A binder for this site had to grip a surface made largely of loops and strand, where exposed backbone groups needing hydrogen-bond partners lay among greasy side chains and scattered charges. The target was a DF family (seleno)protein from Micromonospora, possibly a single domain of it, and the binder was a nanobody. All structures, and all gains, losses and ties in binding, were computed rather than measured.

Target sequence: MIEILYFDGCPNHEGLDGRIRSLLAAVGLDETITHRRIESEEEALAERFLGSPTVRVNGVDVDPDAASQSAYGLMCRVYATDDGLRGTPPDEWIVNALRRAATEPSGPTPRL

Starting nanobody: QVQLVESGGGLVQAGGSLRLSCAASGYTSDIHRMGWFRQAPGKEREGVAAMNLDSGTTLYADSVKGRFTISRDKGKNTVYLQMDSLKPEDTATYYCAAIHPYTGIDEPDHWGQGTQVTVSS

Folding the sequences together gives this model.
């Protein structure tokens, strides 16, 4: 399950649904995309919202460094990438999260 | 209504260090982040470091992580960029920028005039 969390005051989520659908097609997946509007500072804190947009795959943020960040709020998000600071996650992070989710075991447990 | 003043640029040999400063003045109450951007000749401007002024949380572009450190002067709207282990590819004009909560990092609201950093091999 893919979630796009966003804040109306920040335009950066515009077009992100289309980007993610293209990435799903490229990796051969058919997943539900849920859009979730964050409307208050209280909701941002409760959702651990690091700013707009936030992309989660099975509840896990696509930014590999998200766990070290704690500045929650109604704001545009900043992503630290190898191409500099960006307002949306790079395609690579989304693809990696999608591929990891597709390979998670739902069948027999692997042997040690 | 916000003025940003950078200082500390210069010429340094590879492996060296520089410390940039940026002082913000004027109406600063709506500034949520301050950041450092750079632009090399023939390249697009890129954000390299940013600080959330409410939490103190910092973020770095992967190209500078571990070498650059953004910090601030407590009680003043001054941020610093400590640049260590400088490489020729760090040569650029460095800009300080201020970002409001409703504006993304890709188009900051206020800019300084820039300071040149040149790293010789």
């Amino acid at each position: 399950m893919i979630e796009i969390l966003y804040f109306d005051g920040c335009p950066n989520h515009e077009g992100l649904d289309g980007r993610i659908r293209s990435l799903l097609a490229a990796v051969g997946l058919d997943e539900t995309i849920t859009h979730r509007r964050i409307e208050s500072e209280e909701e941002a804190l409760a959702e651990r919202f690091l700013g707009s947009p936030t992309v989660r795959v099975n509840g896990v943020d696509v930014d590999p460094d998200a766990a070290s960040q704690s500045a929650y709020g109604l704001m545009c998000r900043v992503y630290a990438t190898d191409d500099g600071l960006r307002g949306t996650p790079p395609d690579e992070w989304i693809v990696n999260a999608l591929r990891r989710a597709a390979t998670e075991p739902s069948g027999p447990t692997p042997r040690l | 209504q916000v003025q940003l003043v950078e200082s500390g640029g210069g010429l340094v040999q590879a492996g060296g260090s520089l410390r940039l400063s940026c002082a913000a003045s004027g109406y600063t109450s709506d500034i949520h982040r301050m950041g450092w951007f750079r632009q090399a000749p023939g390249k697009e401007r890129e954000g390299v470091a940013a600080m959330n002024l409410d939490s103190g949380t910092t973020l770095y572009a992967d190209s500078v992580k571990g070498r650059f450190t953004i910090s601030r002067d407590k009680g003043k709207n001054t941020v610093y960029l400590q640049m260590d282990s400088l490489k020729p590819e760090d040569t650029a004009t460095y800009y300080c920028a201020a970002i409001h909560p409703y504006t993304g990092i890709d188009e900051p609201d206020h800019w300084g005039q820039g300071t040149q950093v040149t790293v010789s091999s």

Numbering ran sequentially along each chain, not by an antibody scheme. Every edit was made in the nanobody, and each variant was compared with its parent, the best design up to that point.

## Variant 1: position 103

Aspartate went in place of Thr103, a CDR3 residue that grazed target Cys76. Put simply, the edit made the binder stick much less tightly in the prediction. No reliable pose emerged, perhaps because a charge was costly so near the interface.

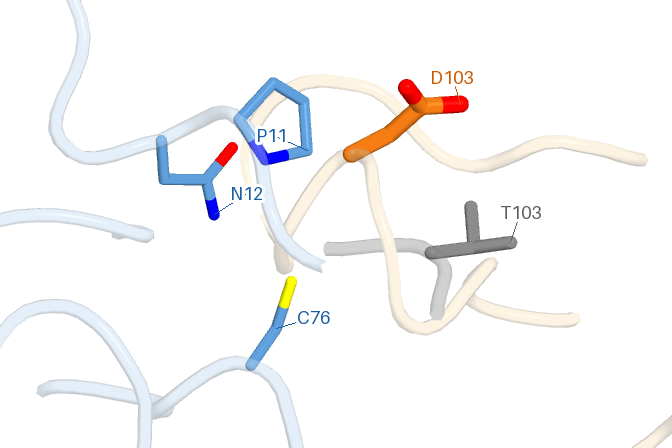
Aspartate in place of Thr103 near Pro11, Asn12 and Cys76, with the old side chain gray, the new one orange and target residues blue. Here and below, any dashes link polar atoms that lie close in one sampled model; the discussion ignores those that don't recur across predictions.

## Variant 2: position 106

Tryptophan went in place of CDR3's Asp106, which hydrogen-bonded to the backbone of target Gly87. Predicted binding suffered badly, and the complex could not be modelled with confidence. An indole cannot accept a hydrogen bond as a carboxylate does, and its bulk may also have interfered.

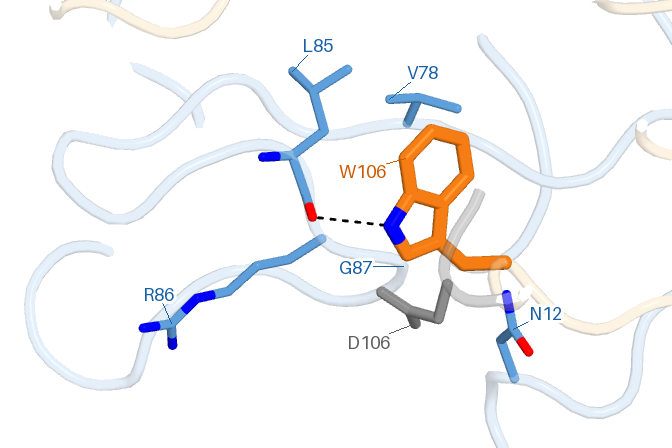
Tryptophan in place of Asp106, with target Leu85, Arg86 and Gly87.

## Variant 3: positions 57, 102 and 105

This variant had histidine in place of both Thr57 and Tyr102, and lysine in place of Ile105. On the target, Thr57 had brushed Ala71, Tyr102 had rested on Phe7 and Gly9, and Ile105 had packed against Val78, Leu85 and Arg86. It was a far weaker predicted binder than the parent, with no dependable pose. Lysine's charge on a greasy patch was one plausible cause.

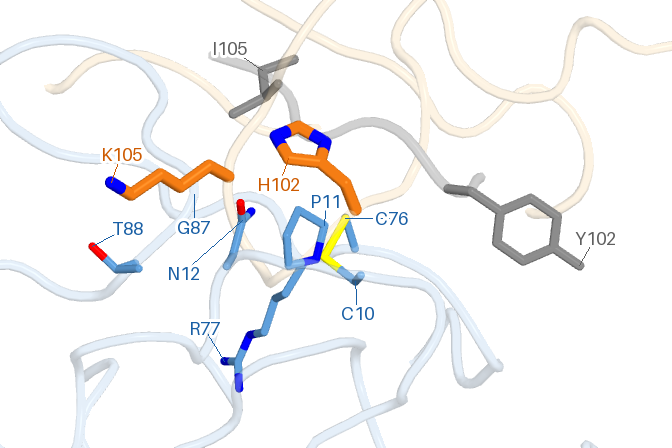
Histidine in place of Tyr102 and lysine in place of Ile105, overlaid on the parent's pose near target Asn12, Cys76 and Arg77.

## Variant 4: positions 50 and 103 to 105

The edits were leucine in place of Ala50, serine in place of Thr103, glutamate in place of Gly104 and tyrosine in place of Ile105. Ile105 had packed on its three target partners, while the others lightly touched target Leu85 (Ala50), Cys76 (Thr103, Gly104) and Asn12 (Gly104). The modelled binder held on much less tightly, and its placement was uncertain. Three residues had grown, so crowding was possible.

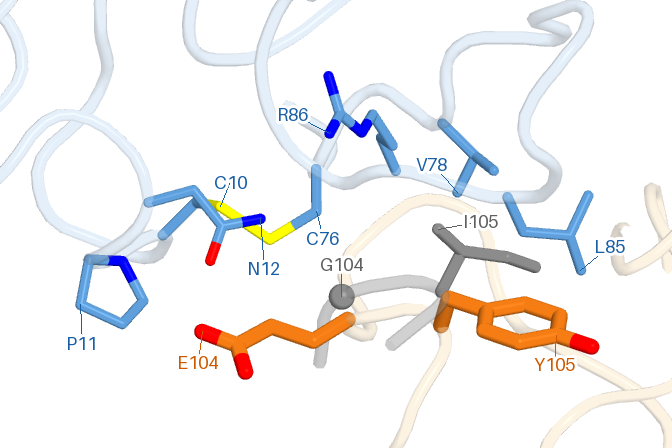
Tyrosine in place of Ile105 and glutamate in place of Gly104, with target Asn12, Val78 and Leu85.

## Variant 5: positions 104 to 106

Phenylalanine went in place of Gly104, threonine in place of Ile105 and glutamate in place of Asp106, along the stretch contacting target Asn12, Cys76, Val78 and Leu85 to Gly87. The combination greatly hurt predicted binding. With no trustworthy pose, no edit could be singled out.

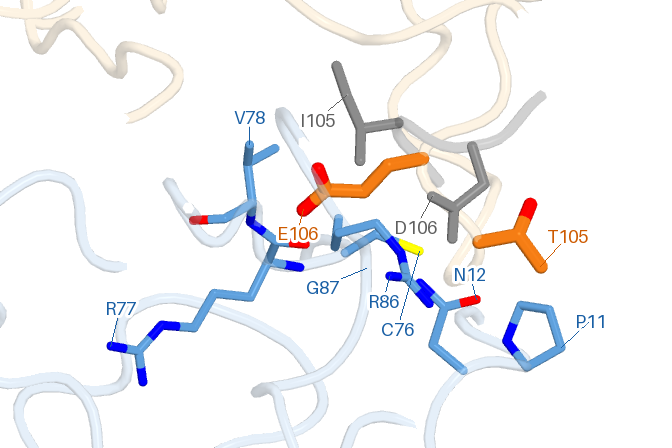
Threonine in place of Ile105 and glutamate in place of Asp106, overlaid on the parent's pose near target Val78, Arg86 and Gly87.

## Variant 6: positions 33, 104 and 107

This variant had threonine in place of Arg33, serine in place of Gly104 and aspartate in place of Glu107. CDR1's Arg33 had bonded to the backbone of target Cys76 and packed on Val78, Gly104 had grazed Asn12 and Cys76, and Glu107 had no lasting contact. It was predicted to bind about as well as the parent. Thr33 and Asp107 made no consistent contact, but Ser104 hydrogen-bonded to target Asn12, so a gain may have offset a loss.

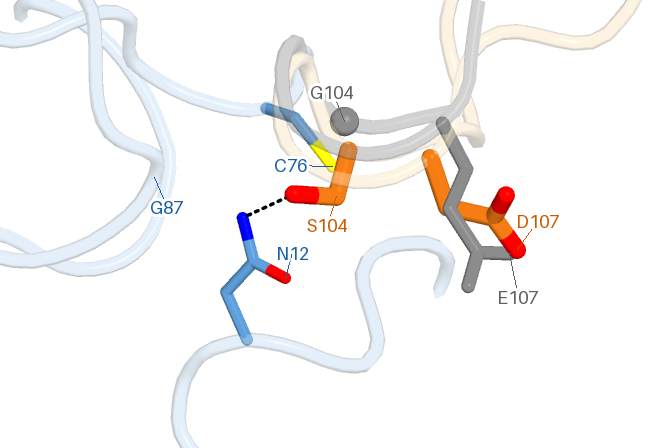
Serine in place of Gly104 and aspartate in place of Glu107, with target Asn12, Cys76 and Gly87.

## Variant 7: position 105

Valine went in place of Ile105, which lay against target Val78, Leu85 and Arg86. The binder was predicted to stick less tightly, and no convincing pose remained. Valine is only one carbon smaller, suggesting that this patch needed filling closely.

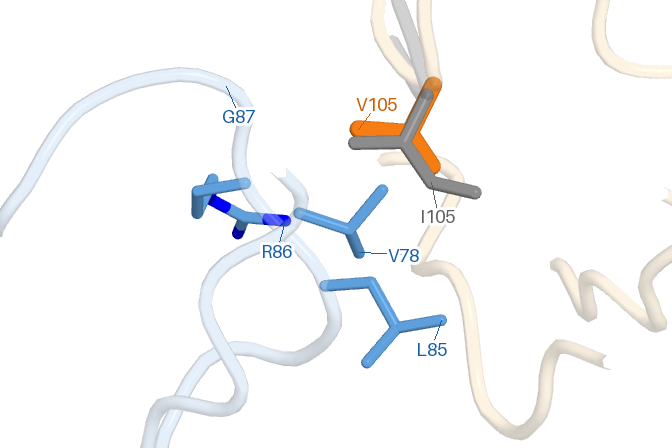
Valine in place of Ile105, with target Val78, Leu85 and Arg86.

## Variant 8: positions 33, 101 and 106

Aspartate went in place of Arg33, leucine in place of Pro101 and histidine in place of Asp106. All three had bonded to target backbone, the first two at Cys76 and the third at Gly87. Computed binding fell sharply, and the docking became unreliable. Two side-chain hydrogen bonds had been put at risk together, which may have contributed.

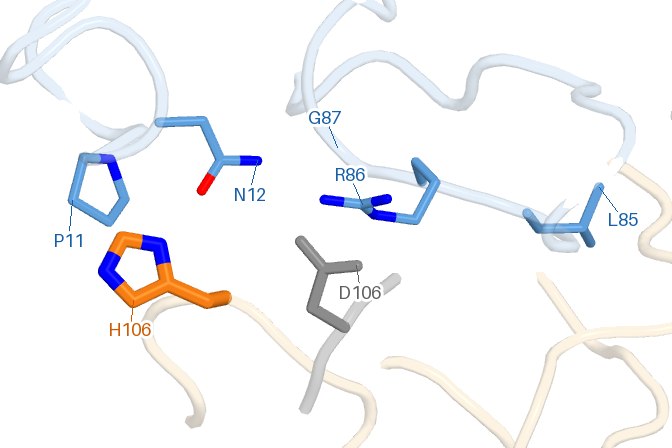
Histidine in place of Asp106, overlaid on the parent's pose near target Arg86 and Gly87.

## Variant 9: position 105

Aspartate went in place of Ile105, the residue covering target Val78, Leu85 and Arg86. This was a much weaker predicted binder, lacking a credible pose. Even with Arg86 nearby, a carboxylate apparently could not substitute for nonpolar packing.

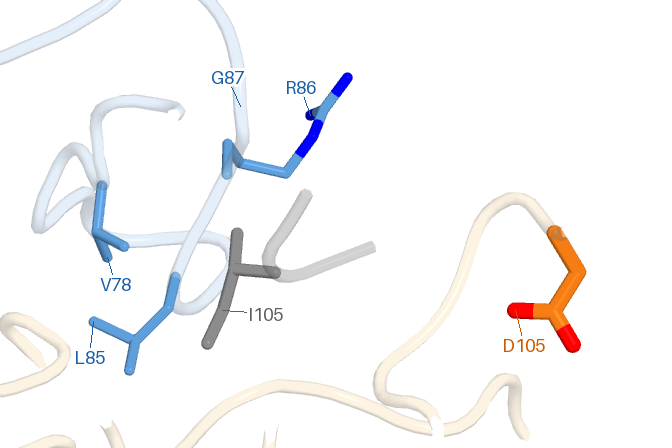
Aspartate in place of Ile105, overlaid on the parent's pose near target Val78, Leu85 and Arg86.

## Variant 10: position 104

Asparagine went in place of Gly104, which just reached target Asn12 and Cys76. The edit loosened the predicted grip. Asn104 both hydrogen-bonded to Asn12 and packed against it, so the contacts did not explain the loss, though its size may have strained the loop.

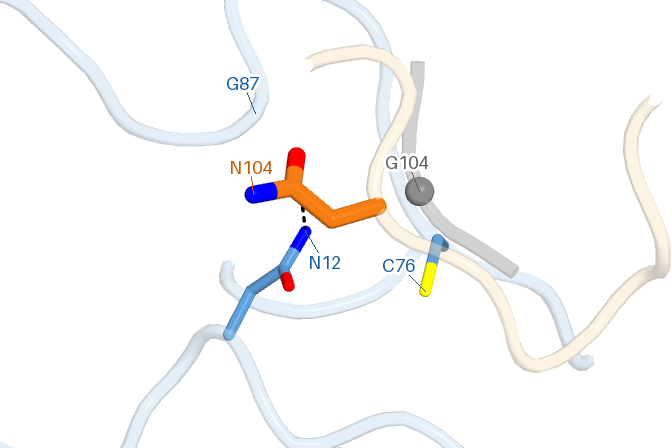
Asparagine in place of Gly104, with target Asn12 and Cys76.

## Variant 11: position 32

Leucine went in place of CDR1's His32, which packed on target Met75. This helped predicted binding, and the variant became the parent. Leu32 kept the same partner, and a hydrocarbon probably suited methionine's greasy side chain better than a polar imidazole did.

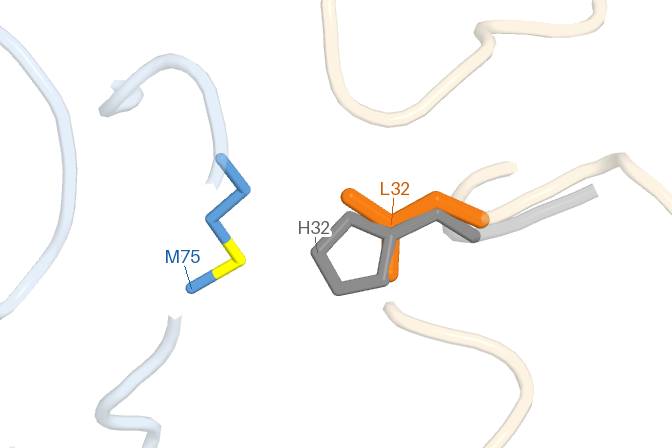
Leucine in place of His32, with target Met75.

## Variant 12: positions 30, 33, 57 and 103

Serine went in place of both Asp30 and Thr57, and isoleucine in place of both Arg33 and Thr103. Asp30 had no regular partner, Arg33 held target Cys76 and Val78, Thr57 leaned on Ala71, and Thr103 skimmed Cys76. The variant was a far poorer predicted binder and could not be placed reliably. Losing arginine's hydrogen bond with nothing to compensate was one possible reason.

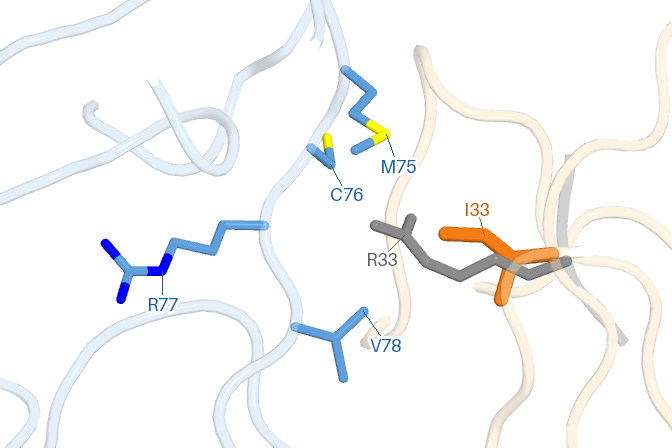
Isoleucine in place of Arg33, with target Cys76 and Val78.

## Variant 13: positions 32, 59, 101 and 102

The edits were valine in place of Leu32, phenylalanine in place of Leu59, glycine in place of Pro101 and isoleucine in place of Tyr102. In that order, the old residues had contacted target Met75, Val78, Cys76, and Phe7 with Gly9. The binder stuck far less tightly in the model, with no settled pose. Glycine may have loosened CDR3, but the cause was not isolated.

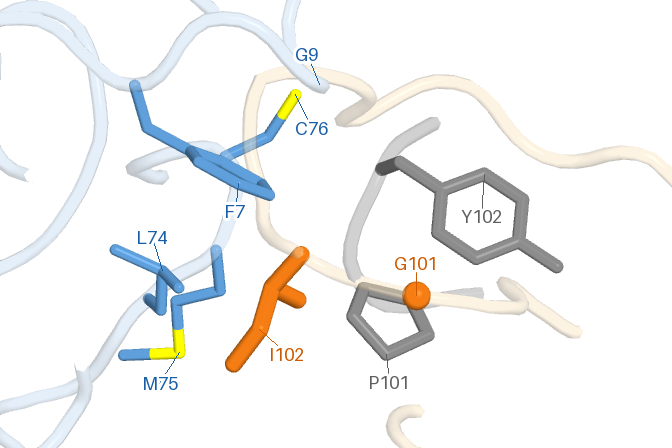
Isoleucine in place of Tyr102 and glycine in place of Pro101, overlaid on the parent's pose near target Phe7, Gly9 and Cys76.

## Variant 14: position 104

Serine went in place of Gly104, which brushed target Asn12 and Cys76. Predicted binding improved, and the edit joined Leu32 in the parent. Ser104 hydrogen-bonded to Asn12, as asparagine had, but presumably fitted more easily. This supported the idea that serine had masked a loss in variant 6.

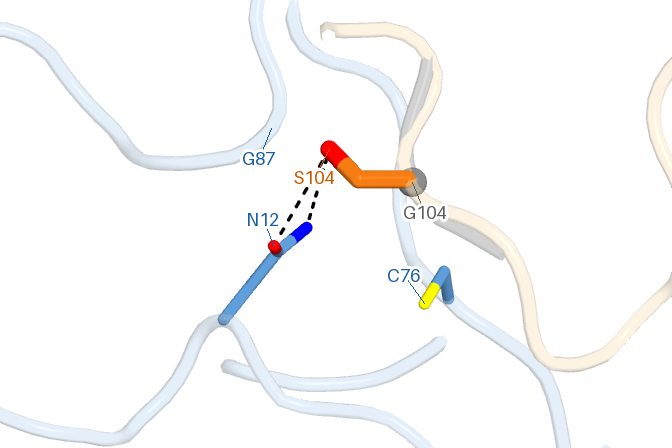
Serine in place of Gly104, with target Asn12 and Cys76.

## Variant 15: positions 33, 105 and 106

Lysine went in place of Arg33, threonine in place of Ile105 and leucine in place of Asp106. Between them, the old residues had bonded to target Cys76 and Gly87 and packed on Val78, Leu85 and Arg86. The variant was expected to bind much more weakly, and its pose was doubtful. Polarity had entered a greasy contact while a hydrogen-bond acceptor had vanished, and either could have mattered.

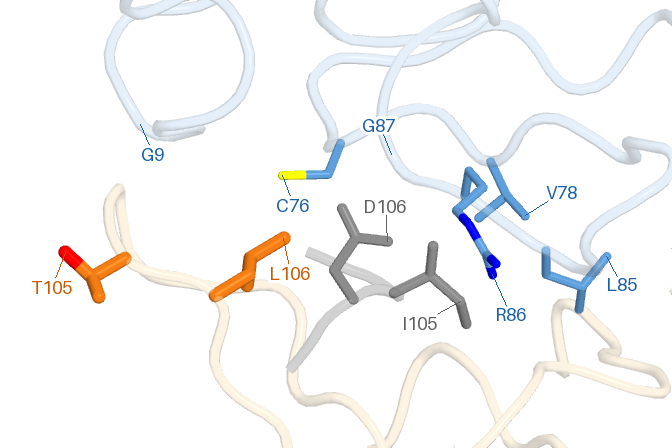
Threonine in place of Ile105 and leucine in place of Asp106, overlaid on the parent's pose near target Val78, Arg86 and Gly87.

## Variant 16: position 104

Arginine went in place of Ser104, the hydrogen-bond partner of target Asn12. Put simply, the predicted hold became far weaker. Arg104 still bonded to Asn12 and packed on it and Pro11, but the binder's Asp106 lost its bond to target Gly87. The long side chain had probably disturbed the neighboring loop residues.

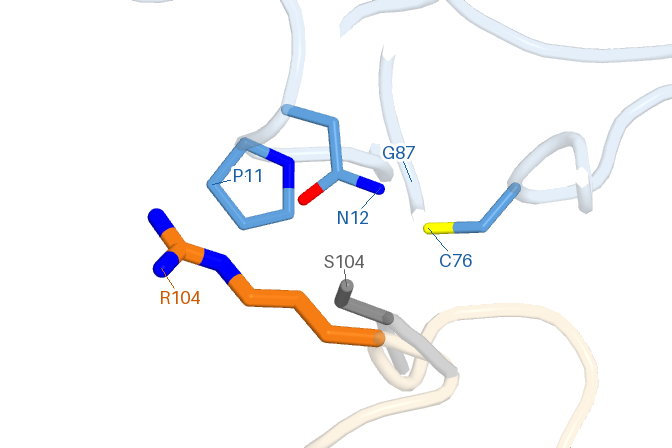
Arginine in place of Ser104, with target Pro11, Asn12 and Gly87.

## Variant 17: positions 52, 59 and 102

Methionine went in place of Asn52, valine in place of Leu59 and serine in place of Tyr102. In CDR2, Asn52 had grazed target Ala71 and Met75 and Leu59 had packed on Val78, while CDR3's Tyr102 rested on Phe7. The set helped predicted binding and was carried forward. Met52 packed on target Met75, Val59 reached Val78, Ala80 and Leu85, and Ser102 sat against Gly9. Added nonpolar contact was a likely reason, though the credit could not be divided.

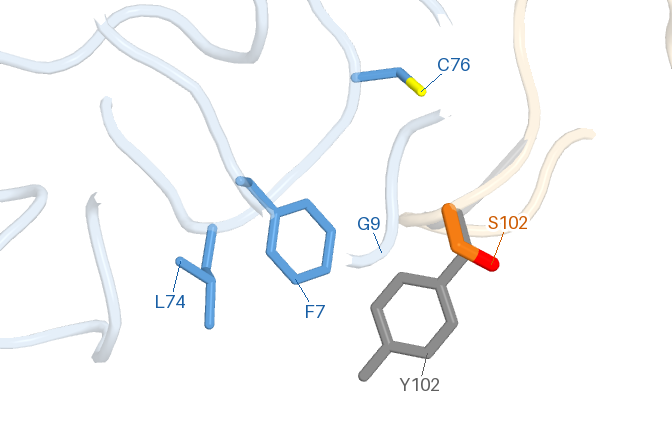
Serine in place of Tyr102, with target Phe7 and Gly9.

## Variant 18: positions 32, 59, 99 and 101

This variant had phenylalanine in place of Leu32, leucine in place of Val59, methionine in place of Ile99 and alanine in place of Pro101. Leu32 and Pro101 had packed on target Met75, Pro101 also bonding to Cys76, while Val59 touched Val78, Ala80 and Leu85 and Ile99 had no stable contact. It was a stronger predicted binder and became the parent.

Phe32 and Ala101 preserved their predecessors' contacts, Leu59 retained only Val78, and Met99 stayed unengaged. Elsewhere, Met52 and Thr57 gained packing on target Ala71 and Ser102 on Phe7, while Asp106 stopped packing on Arg86. The binder may have settled slightly differently, but no single edit could be credited.

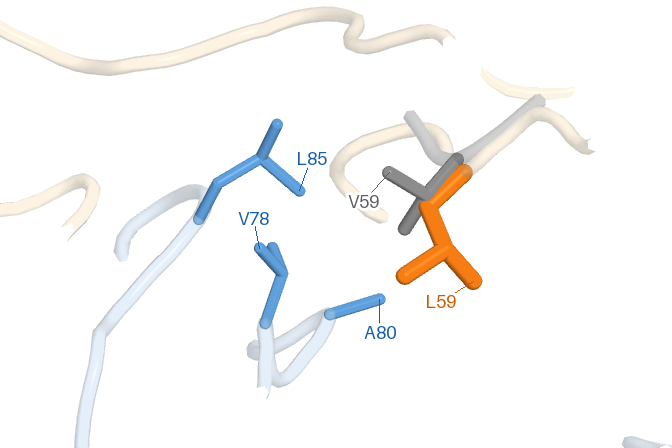
Leucine in place of Val59, with target Val78, Ala80 and Leu85.

## Variant 19: positions 33, 52 and 102

Leucine went in place of Arg33, asparagine in place of Met52 and tyrosine in place of Ser102. The old residues had engaged target Cys76 and Val78, Ala71 and Met75, and Phe7 and Gly9, respectively. The binder was predicted to stick much less tightly. Leu33 lost the Cys76 bond and only skimmed Val78, Asn52 scarcely reached Met75, and Tyr102 kept both partners. The losses at 33 and 52 were the likelier causes.

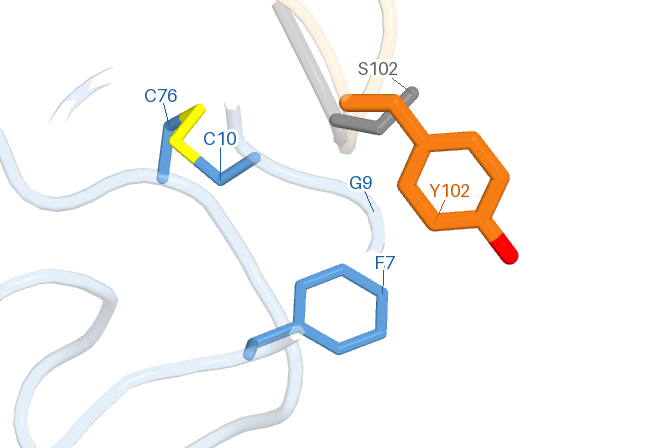
Tyrosine in place of Ser102, with target Phe7 and Gly9.

## What the predictions favored

Variant 18 was the best overall, with a confidently modelled interface and far better predicted binding than the start. It carried Phe32, Met52, Met99, Ala101, Ser102 and Ser104 as its changes.

Final sequence: QVQLVESGGGLVQAGGSLRLSCAASGYTSDIFRMGWFRQAPGKEREGVAAMMLDSGTTLYADSVKGRFTISRDKGKNTVYLQMDSLKPEDTATYYCAAMHASTSIDEPDHWGQGTQVTVSS

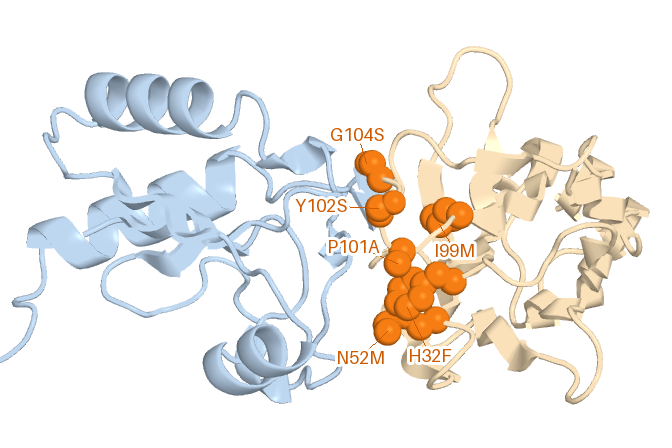
The final complex, with the target pale blue, the binder pale orange and side chains that differ from the start as orange spheres.

The predictions favored nonpolar side chains at binder positions 32 and 52 around target Met75, and at 59 and 105 against Val78, with isoleucine preferred at 105. They also favored partners for exposed target backbone: Arg33 and the main chain of residue 101 for Cys76, Asp106 for Gly87, and framework Gly47 for Leu85. Proline and alanine both served at 101, and tyrosine and serine both packed at 102. Position 104 did best with a small polar serine facing target Asn12.

The choices to avoid were a shorter or charged residue at 105, aspartate at 103, tryptophan at 106 and anything tried that was larger than serine at 104, where extra contacts came with weaker predicted binding. Replacing Arg33 never accompanied a gain, although it was never tested alone.